Researcher: The target is fungal calmodulin: MASANYREAFALFDKRGTQRVQKESLGDLLRACGQNPTLAEIKELELNAGAEFDFETFSKILNRPGGFRDPGEPGEYCRGFQVFDKDMTGFIGVGQLRYILTNLGEKMSDDEVDELLKAVNVSSGEINYIDLVNTVLAN

The starting minibinder is: SEYEEELREAYEIYKERFEEFKEEFREEFGDEFSDEQIEALYPLILRLIKFLGYNLGDEDAEERVNNGVFRAFEVYRRYFR

Modeller: Every structure and effect described here comes from a computed prediction of the interface, not from measurement.

Researcher: Do the binder swaps F33N and L44F damage the interface?

Modeller: No, predicted binding holds, and the starting design stays. Loop residue 33 still touches target V83. In helix 2, the larger F44 keeps target Y77 and F81 and trades G80 for L132, V133 and V136, while binder E32 loses its salt bridge to target K86.

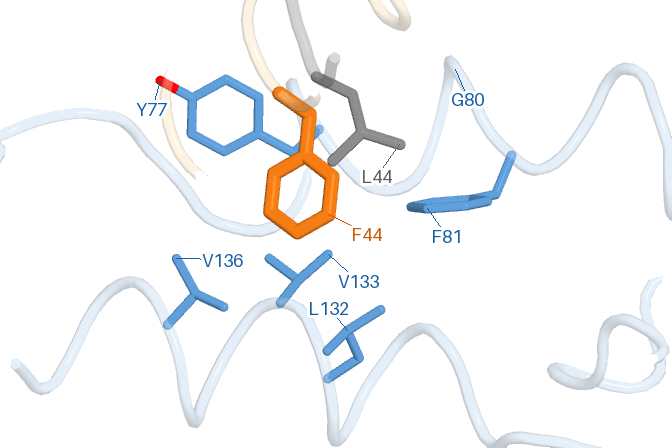
L44F, with the old side chain gray, the new one orange, and target residues including Y77, F81 and V136 blue. Only one of the repeated predictions is pictured each time, with dashes for its possible hydrogen bonds; the discussion ignores those that don't recur across predictions.

Researcher: What's the binding outcome of A40G with F51Y?

Modeller: A predicted improvement, so both helix 2 swaps are kept. G40 gives up contact with target R79. Y51 stays against target L116 and N139 and exchanges V136 for T135. A hydroxyl may suit that partly polar patch, though either swap could be responsible.

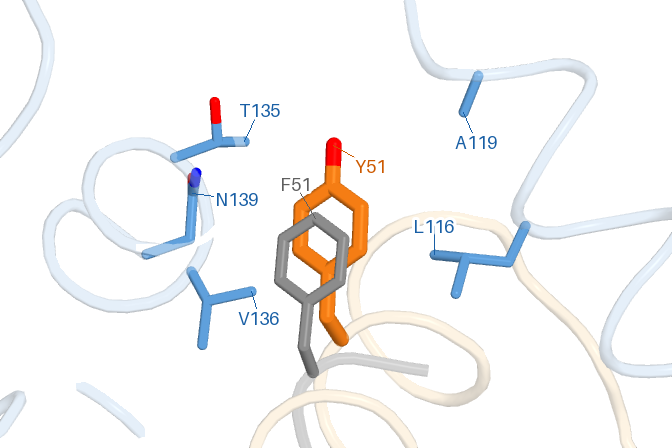
F51Y beside target L116, T135, V136 and N139.

Researcher: Can L46Y with L56F be regarded as beneficial?

Modeller: No, the pair is predicted to be detrimental and is dropped. In helix 2, Y46 loses the leucine's contact with target E106, while F56 simply keeps target A119. The bulkier rings seem to find no new partners.

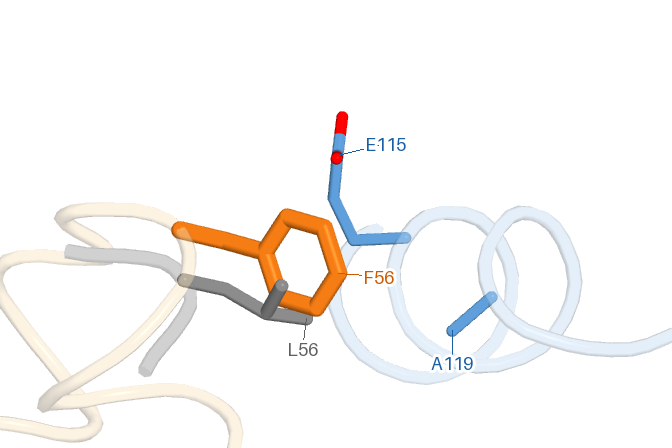
L56F near target E115 and A119, with the old binder laid onto the new pose.

Researcher: Would E24M and L44Y make the binder better?

Modeller: Probably not; it looks far worse, with no reliable placement on the target. In helix 1, E24 had bonded to target K107 and the G105 backbone, which methionine's side chain cannot do. L44 lay against target Y77, F81 and V133, where a buried hydroxyl might be costly.

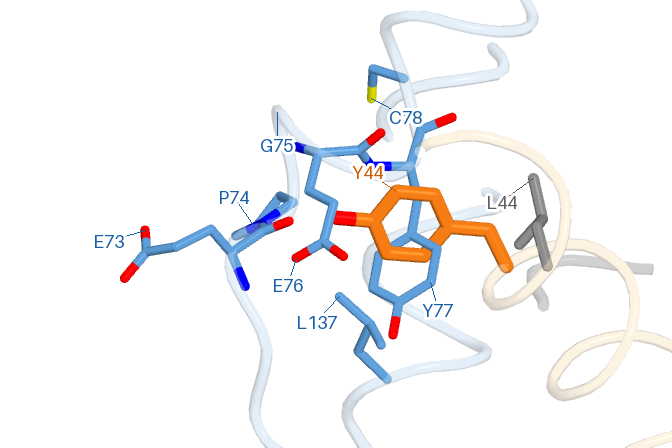
L44Y laid onto the earlier pose, near target E76, Y77 and L137.

Researcher: Would Y51F and L52E be worth keeping?

Modeller: No, predicted binding declines sharply and the pose becomes uncertain. Y51F restores a residue tolerated at the start, so suspicion falls on its neighbour L52E, which puts a negative charge where leucine rested against target E112 and E115.

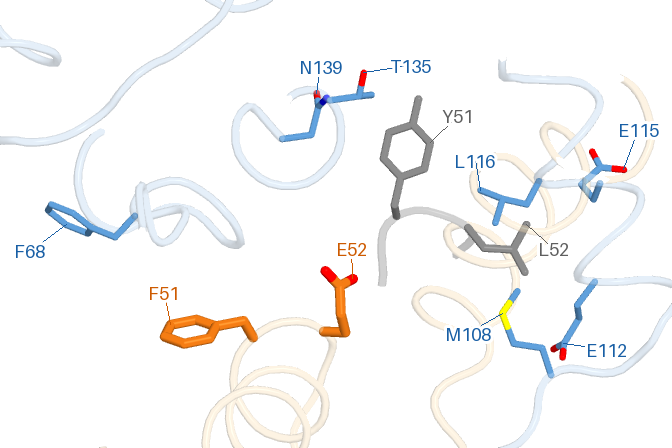
Y51F and L52E laid onto the earlier pose, near target E112, E115, L116 and T135.

Researcher: Do Y51N and V69Y harm the interface?

Modeller: Yes, binding is expected to suffer greatly, and no clear pose emerges. N51 lacks the ring that lay against target L116, T135 and N139. In helix 4, tyrosine may be too large where V69 met target E106.

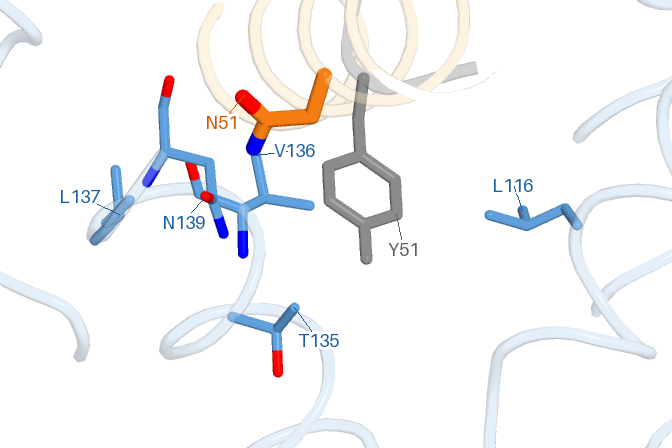
Y51N laid onto the earlier pose, near target L116, T135 and N139.

Researcher: What comes of E24Y, I45M and R64H together?

Modeller: A large predicted reduction in binding, with no trustworthy pose. The variant removes two salt bridges, from binder E24 to target K107 and from R64 in helix 3 to target E112. That may matter more than changing I45, which only grazed target L101, L104 and E106.

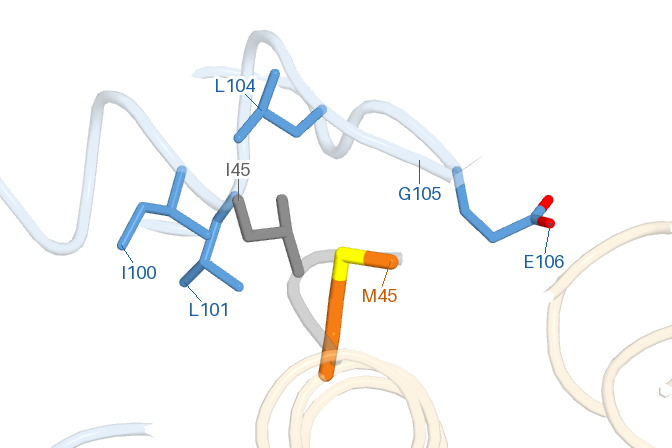
I45M near target I100, L101, L104 and E106.

Researcher: Are L44I and D60S beneficial for engaging the target?

Modeller: Yes, they are predicted to help, and both join the best design so far. I44 remains hydrophobic against target Y77 and F81 and reaches V136. In helix 3, S60 hydrogen-bonds to target E112, which aspartate hardly touched and may have repelled.

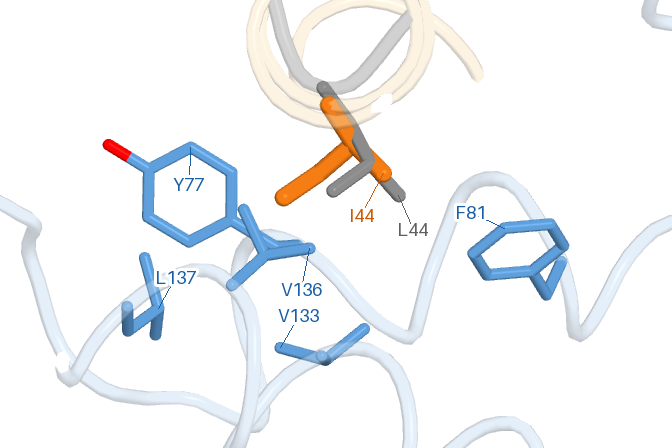
L44I among target Y77, F81, V133 and V136, with the old binder laid onto the new pose.

Researcher: Would E9R and D58N improve the binder?

Modeller: Probably, yes, and both are carried forward. Loop residue D58 sat near two like charges, target E112 and E115, whereas neutral N58 hydrogen-bonds to E115 in a shifted pose. Relieved repulsion is the likelier explanation, since position 9 in helix 1 makes no lasting contact either way.

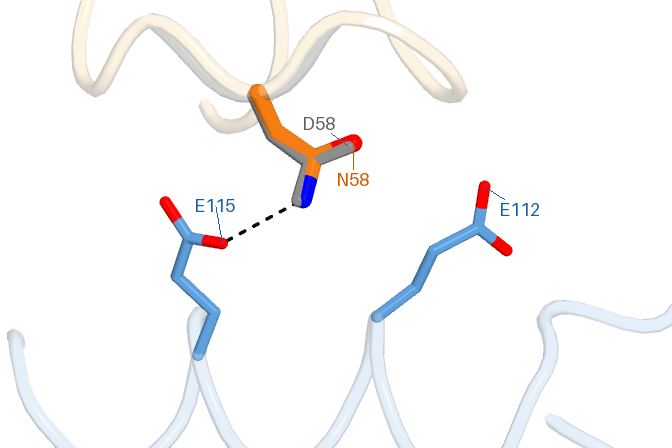
D58N beside target E112 and E115, with the old binder laid onto the new pose.

Researcher: If F21V and R78A were adopted, would they be worth keeping?

Modeller: No, modelled binding falls steeply. F21 in helix 1 covered target L104 and G105, and R78 in helix 4 paired with target E41. Neither shorter replacement holds a contact, and the pose shifts, breaking binder E24's bonds too.

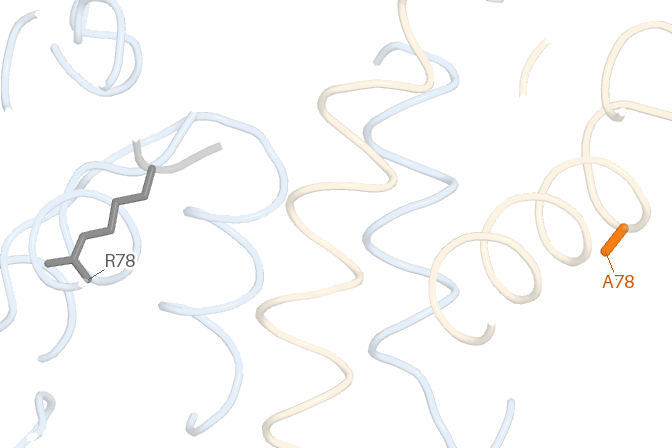
R78A, with the old binder laid onto the new pose and no target residue close enough to draw.

Researcher: Does L48F with R64M damage the interface?

Modeller: Yes, predicted binding suffers badly. In helix 2, F48 adds target F81 and L101 to L116, L132 and V136, but the pose moves, perhaps to fit the ring. Uncharged M64 loses the salt bridge to target E112 and hydrogen bonds to the E106 and K107 backbone.

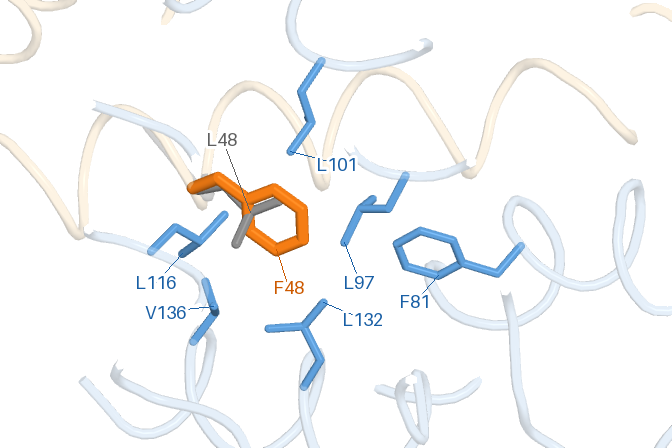
L48F among target F81, L101, L116 and L132, with the old binder laid onto the new pose.

Researcher: What's the outcome of R47L with A61Y?

Modeller: A large drop in predicted binding. In helix 2, L47 still touches target Y77, V136 and L137 but loses arginine's hydrogen bonds to Y77 and the P71 backbone. In helix 3, Y61 gains a hydrogen bond to target E112, though its bulk may contribute to a shift in pose.

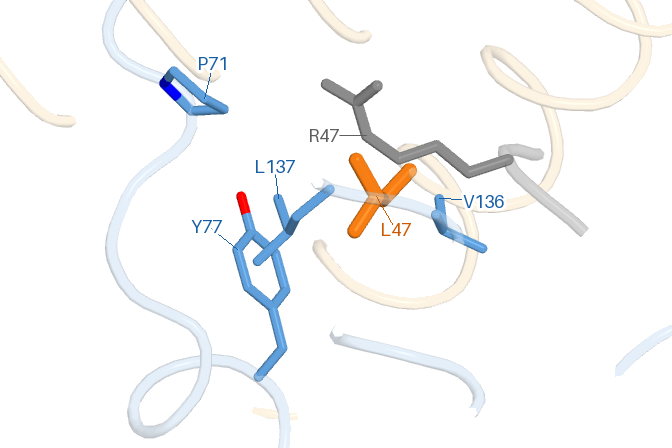
R47L beside target P71, Y77, V136 and L137.

Researcher: Can Y3L, Q37N and P43G be considered beneficial?

Modeller: Yes, the prediction improves, and all three are kept. In helix 2, N37 settles against target V83, which glutamine only brushed, while G43 largely releases target Y77. Removing proline may relax that helix. Position 3 has no stable contact before or after, so the cause remains unclear.

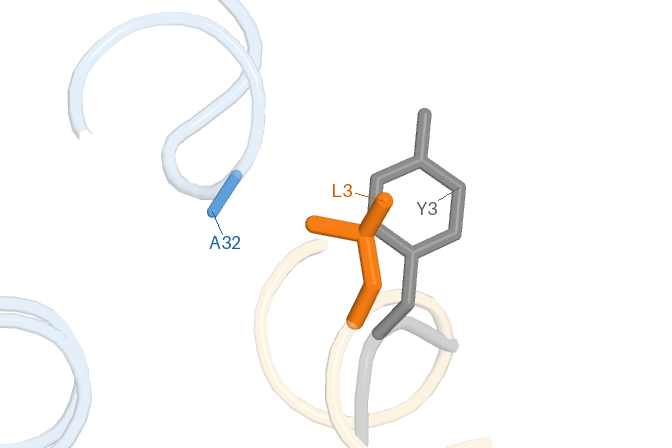
Y3L near target A32, with the old binder laid onto the new pose.

Researcher: Would L52I and Y54L make the binder better?

Modeller: Probably not; it looks unchanged, so neither helix 2 swap is kept. I52 holds target L116 and trades E112 and E115 for M108, while L54 loses tyrosine's hydrogen bond to target N63. These changes may offset each other.

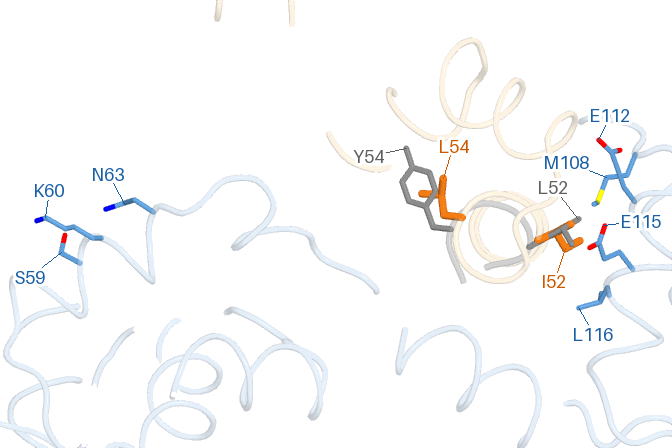
L52I and Y54L near target N63, M108, E112 and L116.

Researcher: Are F29M, R47P and R71K worth adopting?

Modeller: No, expected binding declines greatly and the pose shifts. M29 in helix 1 keeps target F84. P47 loses hydrogen bonds to target Y77 and the D70 backbone and may distort helix 2. In helix 4, K71 loses arginine's contacts with target Y6, N63 and F68.

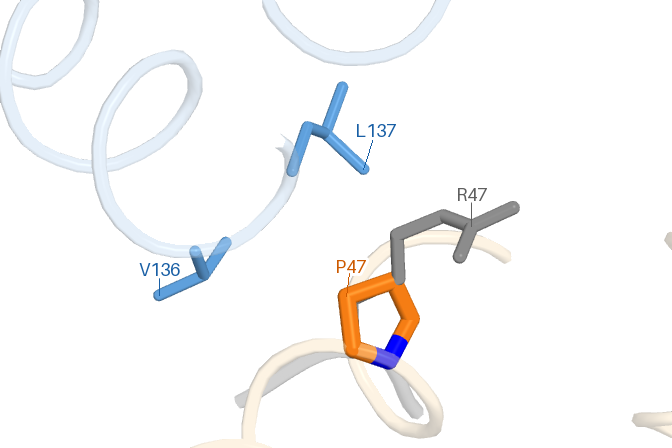
R47P near target V136 and L137, with the old binder laid onto the new pose.

Researcher: Do F21Y, L46F and R47K hurt the interface?

Modeller: Yes, modelled binding suffers severely. Y21 still meets target L104 and G105, and F46 still meets E106. K47 forms a salt bridge with target D70 but loses the Y77 hydrogen bond, and the shifted pose separates binder E24 from target K107. Charge alone may not replace arginine here.

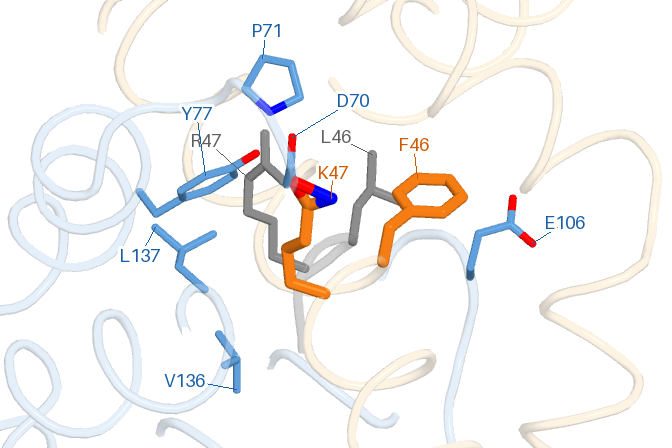
R47K and L46F near target D70, Y77, E106 and L137.

Researcher: What happens to binding with F33I and E62R?

Modeller: A predicted improvement, and both are kept. I33 preserves the loop's hydrophobic contact with target V83, while position 62 in helix 3, previously free, now just brushes target F13. The gain may be indirect, as binder E2, L3 and E6 pick up target K43, A40 and T38, respectively.

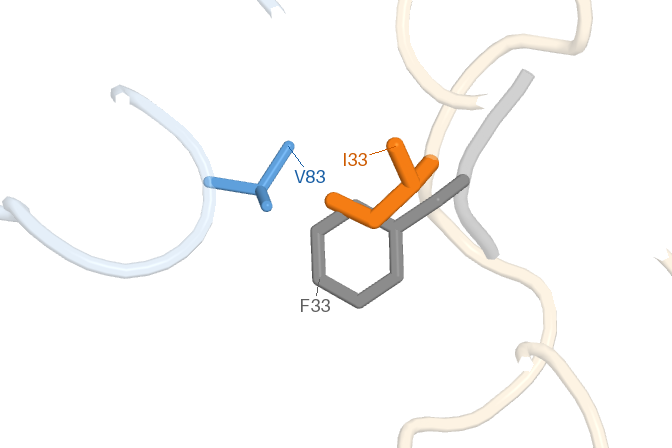
F33I against target V83.

Researcher: Can E24Q with L41S be regarded as helpful?

Modeller: No, it is predicted to be strongly detrimental. Q24 keeps the hydrogen bond to the target's G105 backbone but loses the K107 salt bridge. In helix 2, small, polar S41 bonds to the target's G80 backbone but gives up leucine's hydrophobic contacts with F84 and I100.

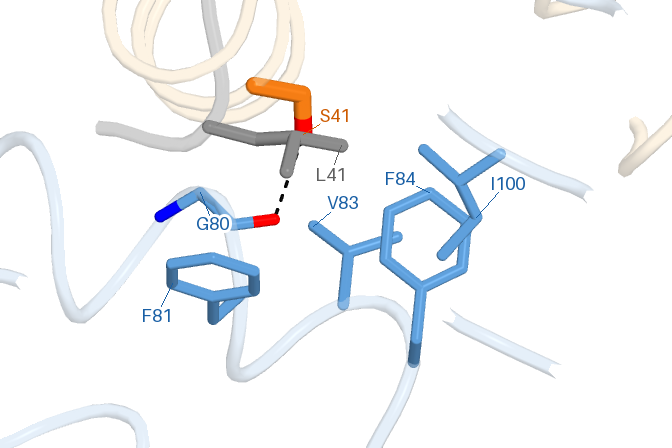
L41S near target G80, F84 and I100.

Researcher: Which design is best overall?

Modeller: The one carrying Y3L, E9R, F33I, Q37N, A40G, P43G, L44I, F51Y, D58N, D60S and E62R. Its interface is confidently modelled, and it is predicted to bind far better than the start: SELEEELRRAYEIYKERFEEFKEEFREEFGDEISDENIEGLYGIILRLIKYLGYNLGNESARERVNNGVFRAFEVYRRYFR

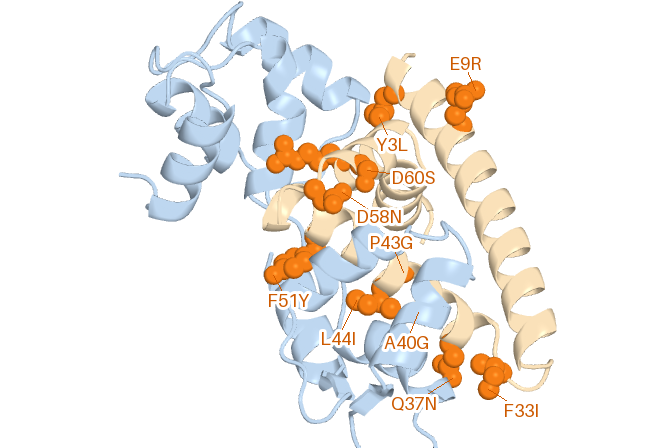
The final complex, with the target pale blue, the binder pale orange and side chains that differ from the start as orange spheres.

Researcher: What does this target want from a binder?

Modeller: The predictions favor a hydrophobic face on helix 2: L41 against target F84 and I100, I44 against Y77 and F81, and L48 against L116, L132 and V136. They also favor a ring at 51 and leucine or isoleucine at 52, with binder F21 covering target L104.

Around that core, they favor binder E24 paired with target K107, R47 bonded to target Y77, and R64 paired with target E112. Near the target's acidic E112 and E115, neutral polar side chains at binder positions 58 and 60 fare well.

They disfavor acids facing that patch, loss of those polar anchors, smaller residues at 21, 41 or 51, and rings at 46 or 48. Because every variant combines swaps, each single-position preference remains an inference.